Interviewer: The target is the YHS domain protein from Marinomonas: MLFVLTLVFTAGVNAKKLNLDKDQLALEGYDPVSYFSEEPMKGYPALQIRHNQVLYYFENEENRLAFSENPEKYVPAYGGWCAWAMLDGDKVEVDPLSYKIINGKNHLYYNGFWGDTLAKWNKKAGKDGEQSLIDVADKEWAEID

The starting antibody Fv, numbered sequentially along each chain, is: VH: QVQLQESGPGLVKPSETLSLTCTVSGFIVSEAFLHWVRQAPGKGLEWLGVILEGGGTKYNTPFTSRLTISVDTSKNQFSLKLSSVTAADTAVYYCARMYFLSMPHWGQGTLVTVSS VL: EIVLTQSPDFQSVTPKEKVTITCRASQSVGYFLHWYQQKPDQSPKLLIKHASKLYSGIPSRFSGSGSGTDFTLTINSLEAEDAATYYCQQTNSKIVTFGQGTKLEIK

In silico complex, binder last:
């Protein structure tokens, strides 16, 4: 064996770089379906799906099946990059436990030494309206290389 | 429009305290991450420290015992005090605002000379 | 402390040529690596943020690439006004650090 064809299908890396680790794993291994239930849960490497060259782990088989039936429902907004930073078109790492479901999509936020951007998002959303923030971030994401 | 301007004495005697003020406009000091950076003549940029939105500070390791960064919200200013200065503290001092984890806004810089 | 090492320290360059400056971090900084230009007697000017995003108002001849520990600033068609010292900066850790600088001069 000389090369791994499935690995070479980084088609998902085409126009936009996604927030993935070195193994193409999304959400630092958190189960993408779990965000839509009680709380985000760490997935197990043994329960995985590769979708558009992106690796996802699942906490249980029911979630893995749910993802396989409708992957686009559970894929995070903005490639998994911080929604607050996306208001300025920036790709910033996130805390996989800092999230908000908006318009049926999982949005993720930086939360670290330089601040709690979910809190900043919520404060601005209360002032300006959350949909206005979404419209701005969606436009920035669409225009980003 | 965001602006920052450093001010303070250009000459400080050894063993005394260097004290600088950064006056800002276009934003409120308590809502920003505000940094001090210095540059000795002919040398590179050296980060001194930051004051965070909540008032907490973080200083570069060599300066932890000598450096104080503080805010005055009533004047929309933040300041630097560096105690027990020596000739090695002669530098241009910059204040800078961090925005989305980079520093797009800098003051013009002020030279402080430490000399007898 | 995350040490940033730039290469080269100094380069004499001819206008219209392509210039490449590298920055290597002693440990991973993700994408929290930024590039600044500083001309004599001026404050630093942000060029590239988050490794590759061109800051507003910066000419498109400047570009950045990389992630983790290895980063590159490229000037595709050097102009005389680009003579300056260039610094990389990381903001991944609580203690911010800069590279030692790369001075570009025009031949």
């Amino acid at each position: 064996m000389l090369f791994v064809l499935t690995l070479v299908f980084t088609a998902g890396v085409n126009a936009k770089k996604l927030n993935l680790d070195k193994d193409q794993l999304a959400l630092e291994g958190y189960d993408p379906v779990s965000y839509f239930s009680e709380e985000p849960m760490k997935g197990y490497p043994a329960l995985q799906i590769r979708h558009n060259q992106v690796l996802y782990y699942f906490e249980n088989e029911e979630n893995r099946l749910a993802f396989s039936e409708n992957p686009e429902k559970y894929v995070p907004a903005y490639g998994g990059w911080c929604a607050w930073a996306m208001l300025d078109g920036d790709k910033v790492e996130v805390d996989p436990l800092s999230y908000k479901i908006i318009n049926g999509k999982n949005h993720l936020y930086y939360n670290g030494f330089w601040g709690d951007t979910l809190a900043k998002w919520n404060k601005k959303a209360g002032k300006d309206g959350e949909q206005s923030l979404i419209d701005v971030a969606d436009k920035e994401w669409a225009e980003i290389d | 429009q965001v602006q920052l301007q450093e001010s303070g004495p250009g000459l400080v005697k050894p063993s005394e305290t260097l004290s600088l003020t950064c006056t800002v406009s276009g934003f409120i000091v308590s809502e920003a991450f505000l940094h001090w950076v210095r540059q000795a003549p002919g040398k590179g940029l050296e980060w001194l420290g930051v004051i965070l939105e909540g008032g907490g500070t973080k200083y570069n390791t060599p300066f932890t015992s000598r450096l104080t960064i503080s805010v005055d919200t009533s004047k929309n200013q933040f300041s630097l005090k560096l105690s027990s200065v020596t000739a090695a503290d002669t530098a241009v001092y910059y204040c800078a605002r961090m925005y989305f984890l980079s520093m797009p806004h800098w003051g013009q810089g002020t030279l402080v000379t430490v000399s007898s | 402390e995350i040490v940033l090492t730039q290469s080269p320290d100094f380069q004499s360059v001819t206008p219209k040529e392509k210039v490449t400056i590298t920055c290597r971090a002693s440990q991973s900084v993700g994408y929290f690596l930024h590039w600044y230009q500083q001309k004599p007697d001026q404050s630093p000017k942000l060029l590239i943020k988050h490794a590759s995003k061109l800051y507003s108002g910066i000419p498109s001849r400047f570009s950045g690439s990389g992630s983790g520990t290895d980063f590159t600033l490229t000037i595709n068609s050097l102009e005389a006004e680009d003579a300056a010292t260039y610094y990389c900066q990381q903001t991944n850790s609580k203690i911010v650090t800069f590279g030692q600088g790369t001075k570009l001069e025009i031949k």

Designer: Every structure and every change in binding described here comes from computation, not measurement.

Interviewer: The first round is VH Glu53→Gly, in CDR-H2. What happens?

Designer: Predicted affinity is lower, so the starting design stays as the reference. VH Glu53 forms a salt bridge with target Lys120, which glycine cannot make. That loss may be the cause, but the variant has no reliably modelled complex to confirm it.

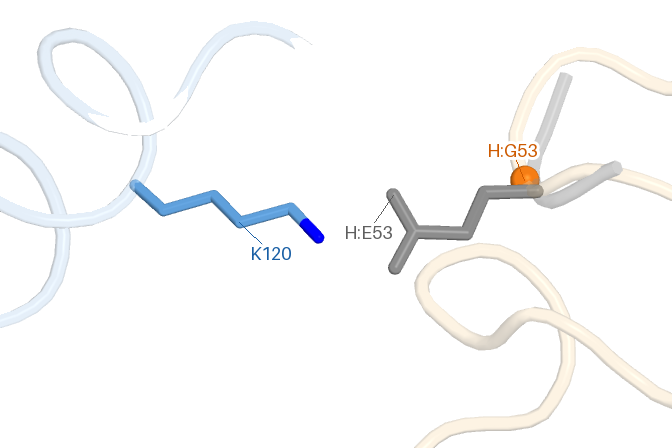
VH Glu53→Gly is shown near target Lys120, with the old side chain in gray, the new residue in orange and the target in blue. Throughout, dashed lines are the polar contacts of just the one model drawn; only those that persist from model to model count as bonds in the text.

Interviewer: What about VH His35→Val, in CDR-H1?

Designer: It is a poorer predicted binder and is set aside. The histidine rests against target Trp114. A short, branched valine might leave that ring less well supported, although how this variant sits on the target is uncertain.

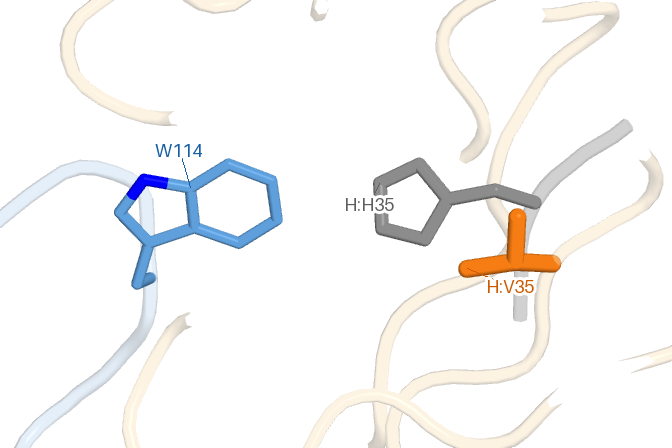
VH His35→Val is shown with target Trp114.

Interviewer: How does VL Phe32→Trp fare in CDR-L1?

Designer: It is computed to be unfavorable, and phenylalanine stays. The original ring lies against target Val92, Glu93 and Tyr110. The larger indole may not fit there, but no trustworthy pose emerges to show it.

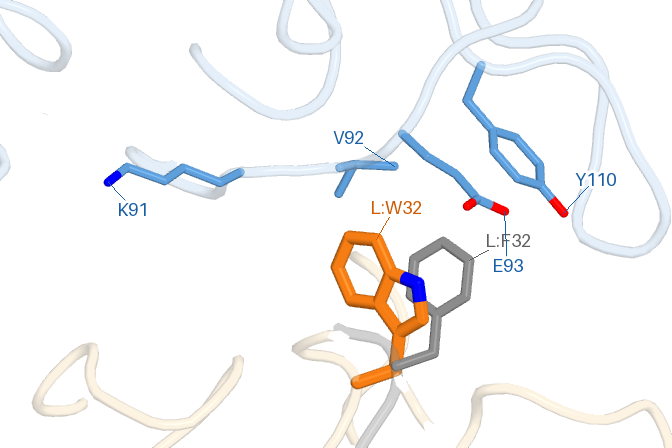
VL Phe32→Trp is shown with target Lys91, Val92, Glu93 and Tyr110.

Interviewer: And next door, VL Tyr31→Glu?

Designer: Predicted affinity is about the same, so the reference stands. Tyrosine hydrogen-bonds to target Lys17 and leans on both that lysine and target Trp81. Glutamate replaces these contacts with a salt bridge to Lys17, apparently an even trade.

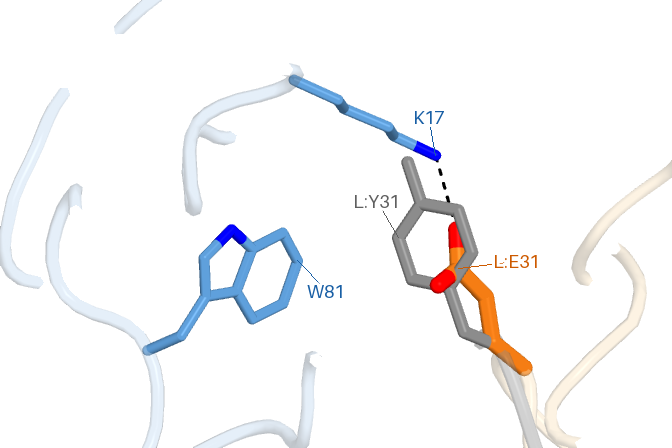
VL Tyr31→Glu is shown with target Lys17 and Trp81.

Interviewer: What does VL Asn92→Lys do in CDR-L3?

Designer: This variant is expected to be a much stronger binder and becomes the reference. Asparagine only grazes target Glu93, whereas the longer, positively charged lysine forms a salt bridge with it. That pairing probably explains the gain, which comes even though VL Tyr31 loses its hydrogen bond to target Lys17.

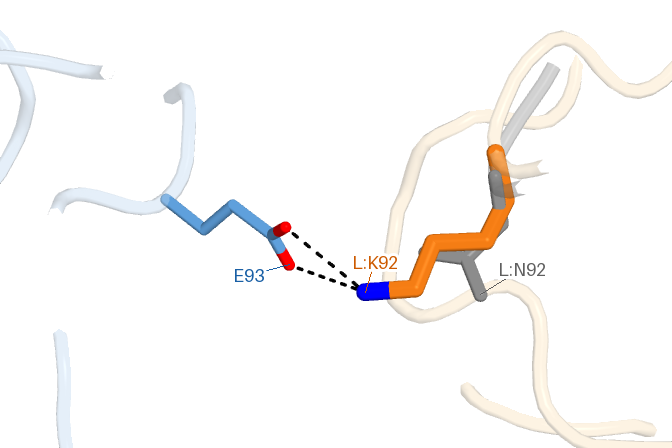
VL Asn92→Lys is shown with target Glu93.

Interviewer: With that lysine in place, what comes of VH Phe100→Gly, in CDR-H3?

Designer: It is roughly level by the score and is not carried forward. Phenylalanine covers target Trp84, Ala85 and Asp88, on a helix, while glycine merely brushes target Asp90. VL Lys49 also loses its salt bridge to target Asp88. The contacts do not explain why these losses cost so little.

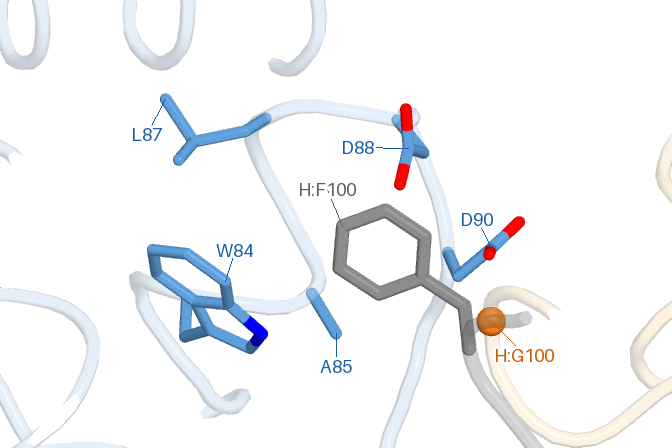
VH Phe100→Gly is shown with target Trp84, Ala85, Leu87, Asp88 and Asp90.

Interviewer: How about VH Val50→Phe, in CDR-H2?

Designer: Predicted affinity is far lower, and valine is retained. It is one of several binder side chains gathered around target Trp114. A phenyl ring could overcrowd that pocket, though this is an inference, since the variant cannot be placed on the target with confidence.

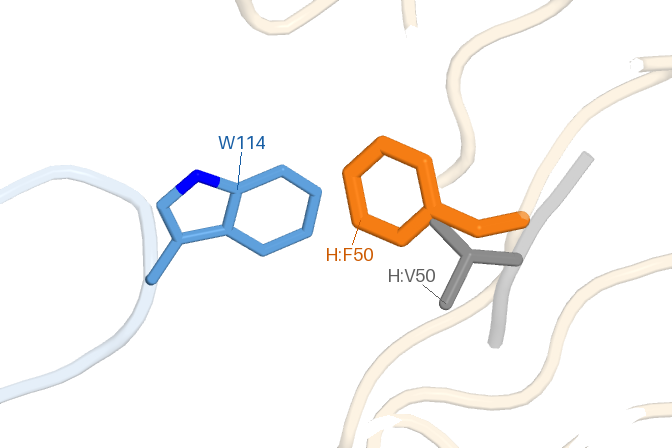
VH Val50→Phe is shown with target Trp114.

Interviewer: The next round is VL Tyr31→Leu. How does it compare?

Designer: It is a better predicted binder and takes over as the reference. Tyrosine, now without its hydrogen bond, simply sits against target Lys17 and Trp81, and leucine touches the same pair. Perhaps a smaller nonpolar group fits the lysine's carbon chain and the indole more comfortably, but the contacts alone do not settle it.

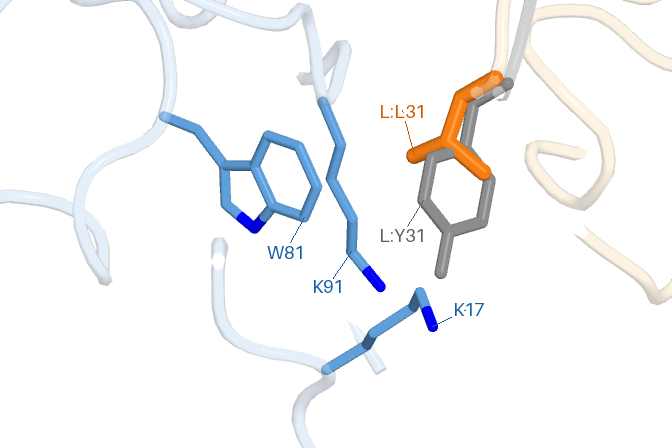
VL Tyr31→Leu is shown with target Lys17, Trp81 and Lys91.

Interviewer: What is the effect of VH Tyr99→Phe, in CDR-H3?

Designer: The mutation is computed to be neutral, so tyrosine stays. Neither ring makes a consistent contact with the target, which may be why removing the hydroxyl matters little.

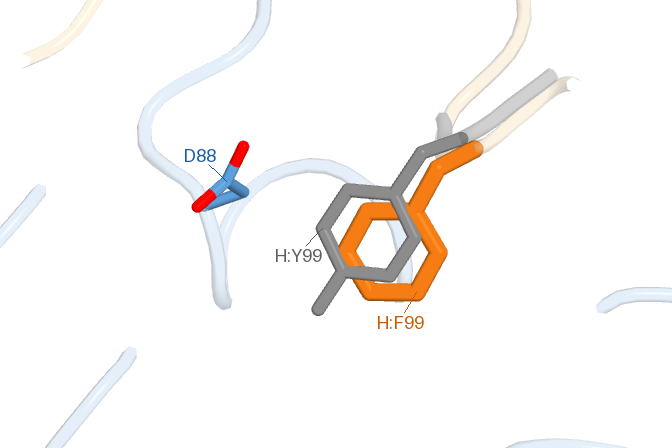
VH Tyr99→Phe is shown with target Asp88.

Interviewer: And VH Tyr99→Trp?

Designer: Predicted affinity is again essentially unchanged, and the reference holds. Unlike tyrosine, tryptophan just reaches target Asp88, and elsewhere VL Lys53 gains a salt bridge to target Glu140. Those additions seem to bring no net benefit.

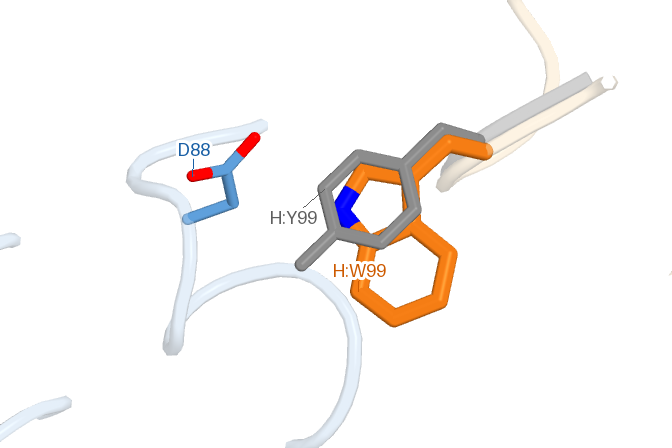
VH Tyr99→Trp is shown with target Asp88.

Interviewer: Back in CDR-L3, what happens with VL Lys92→Tyr?

Designer: It is inferior by the score, so lysine is kept. The salt bridge to target Glu93 gives way to glancing contacts with that residue and target Trp114. With both asparagine and tyrosine trailing lysine, the positive charge looks like the useful feature here.

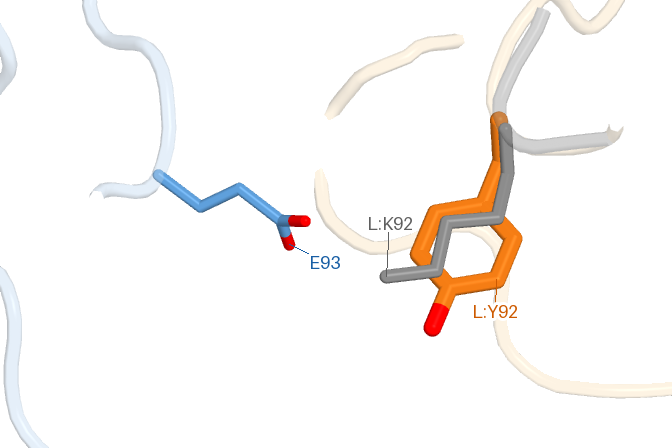
VL Lys92→Tyr is shown with target Glu93.

Interviewer: Where does VH Met98→Glu, in CDR-H3, come out?

Designer: It is expected to be a much weaker binder and is dropped. Both side chains lie against target Trp114, so the contact itself survives. The likely trouble is chemical: methionine offers the indole a flexible, nonpolar surface, whereas glutamate brings a charge that is costly to withdraw from water.

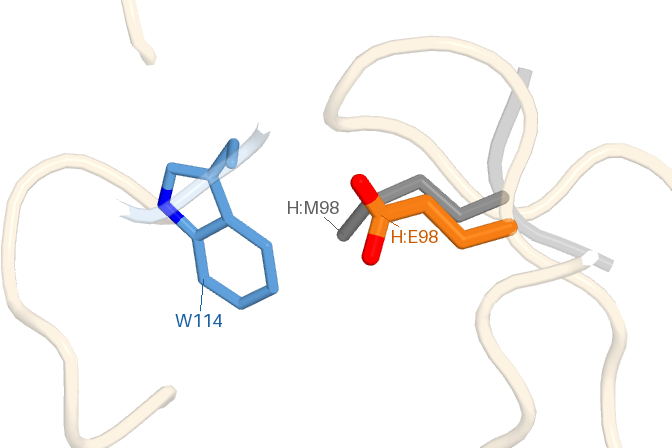
VH Met98→Glu is shown with target Trp114.

Interviewer: What about VL His50→Tyr, in CDR-L2?

Designer: That is computed to be strongly unfavorable, and histidine remains. Either ring contacts target Asp90 and Val92, so the partners do not account for the drop. Tyrosine may simply be too long to sit well against this target loop.

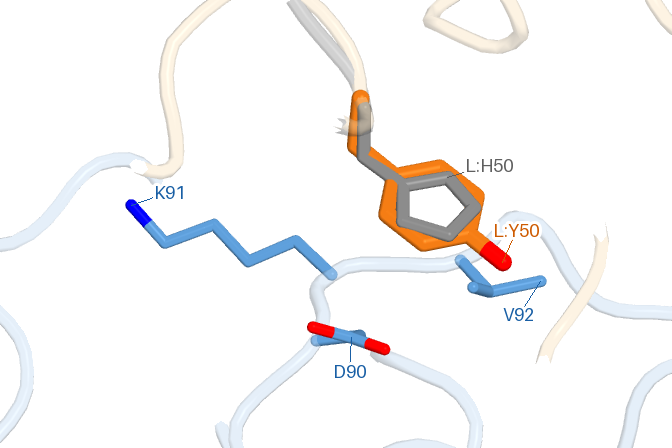
VL His50→Tyr is shown with target Asp90, Lys91 and Val92.

Interviewer: How does VH Leu101→Phe do in CDR-H3?

Designer: Predicted affinity is higher, making this the new reference. Leucine touches target Val92 and Trp114, and phenylalanine keeps both while adding target Tyr110. The broader ring plausibly fills this hydrophobic, partly aromatic patch more completely.

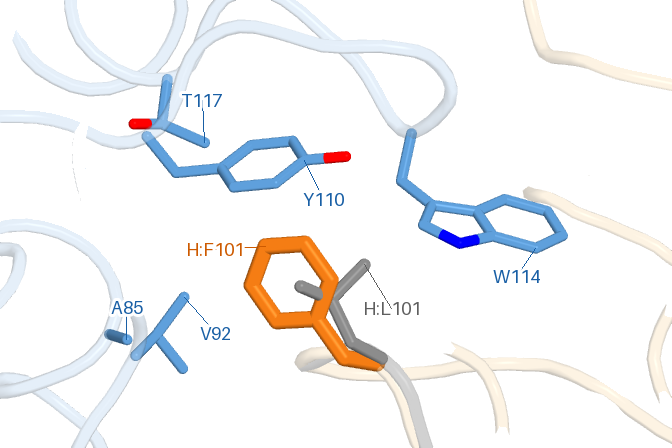
VH Leu101→Phe is shown with target Ala85, Val92, Tyr110, Trp114 and Thr117.

Interviewer: In CDR-L1 again, what does VL Phe32→His give?

Designer: A poorer predicted binder, which is not adopted. Histidine stays against target Val92 and Glu93 and adds a hydrogen bond to the latter, but it loses target Tyr110. VH Leu52 also parts from target Trp114. The new polar contact apparently does not repay the lost packing.

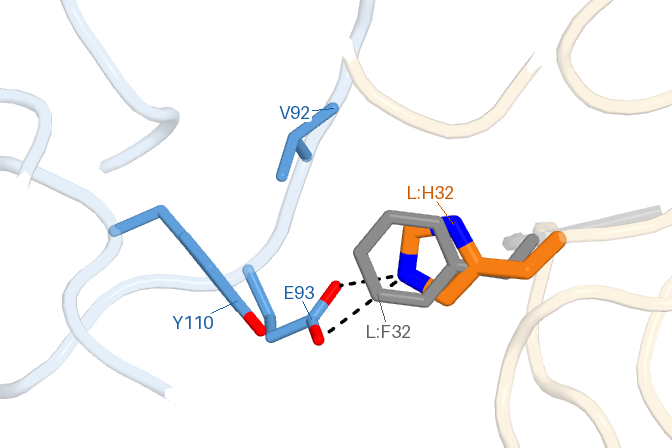
VL Phe32→His is shown with target Val92, Glu93 and Tyr110.

Interviewer: And VL Phe32→Lys?

Designer: It is far inferior by the score, so the reference is unchanged. Lysine forms a salt bridge with target Glu93 but gives up the ring's packing against target Val92, Glu93 and Tyr110. Taken with the tryptophan and histidine variants, this suggests that the position suits a nonpolar ring of phenylalanine's size.

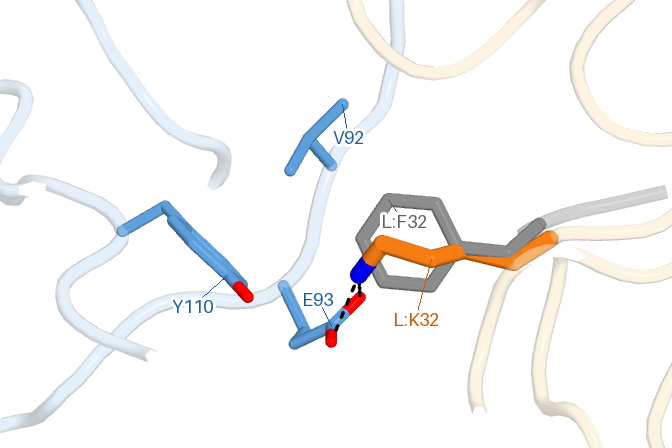
VL Phe32→Lys is shown with target Val92, Glu93 and Tyr110.

Interviewer: Which design ranks highest overall?

Designer: The one carrying VL Asn92→Lys, VL Tyr31→Leu and VH Leu101→Phe. It is a far better predicted binder than the start, and its interface is modelled with confidence. Its sequence is: VH: QVQLQESGPGLVKPSETLSLTCTVSGFIVSEAFLHWVRQAPGKGLEWLGVILEGGGTKYNTPFTSRLTISVDTSKNQFSLKLSSVTAADTAVYYCARMYFFSMPHWGQGTLVTVSS VL: EIVLTQSPDFQSVTPKEKVTITCRASQSVGLFLHWYQQKPDQSPKLLIKHASKLYSGIPSRFSGSGSGTDFTLTINSLEAEDAATYYCQQTKSKIVTFGQGTKLEIK

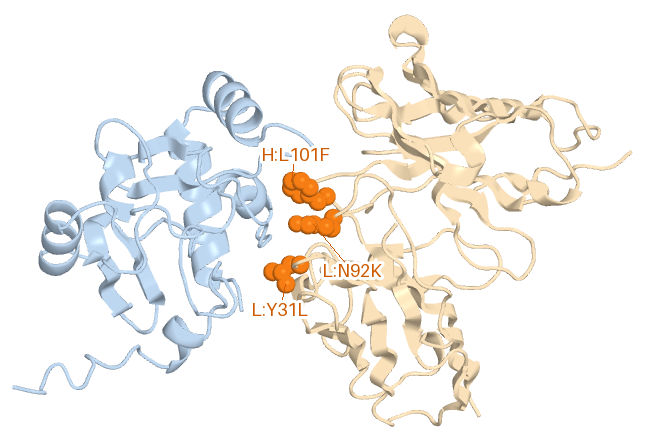
The whole final complex is shown with the target in pale blue, the binder in pale orange and the side chains that differ from the start as orange spheres.

Interviewer: So what does this target want from a binder?

Designer: The predictions favor a close-fitting, largely nonpolar pocket for target Trp114. It is built from VH Phe33, His35, Val50, Leu52, Met98 and Phe101 with VL Val96, and VL Thr91 adds a backbone hydrogen bond. Of the pocket positions varied, histidine is preferred at VH 35, compact valine at VH 50 and uncharged methionine at VH 98. Beside it, target Val92 and Tyr110 are best served by phenylalanines at VH 101 and VL 32.

Around that core, the predictions favor matched charges, with lysine at VL 92 for target Glu93 and, less certainly, glutamate at VH 53 for target Lys120. Leucine suits VL 31 and histidine suits VL 50, while VH 99 tolerates other aromatic rings and VH 100 even tolerates glycine.

They argue against extra bulk at VH 50, VL 50 or VL 32, against an acid at VH 98, and against trading the phenyl ring at VL 32 for a polar contact. Lysine can pair with target Glu93 from either VL 92 or VL 32, but it is favored only at VL 92, where there is little packing to give up.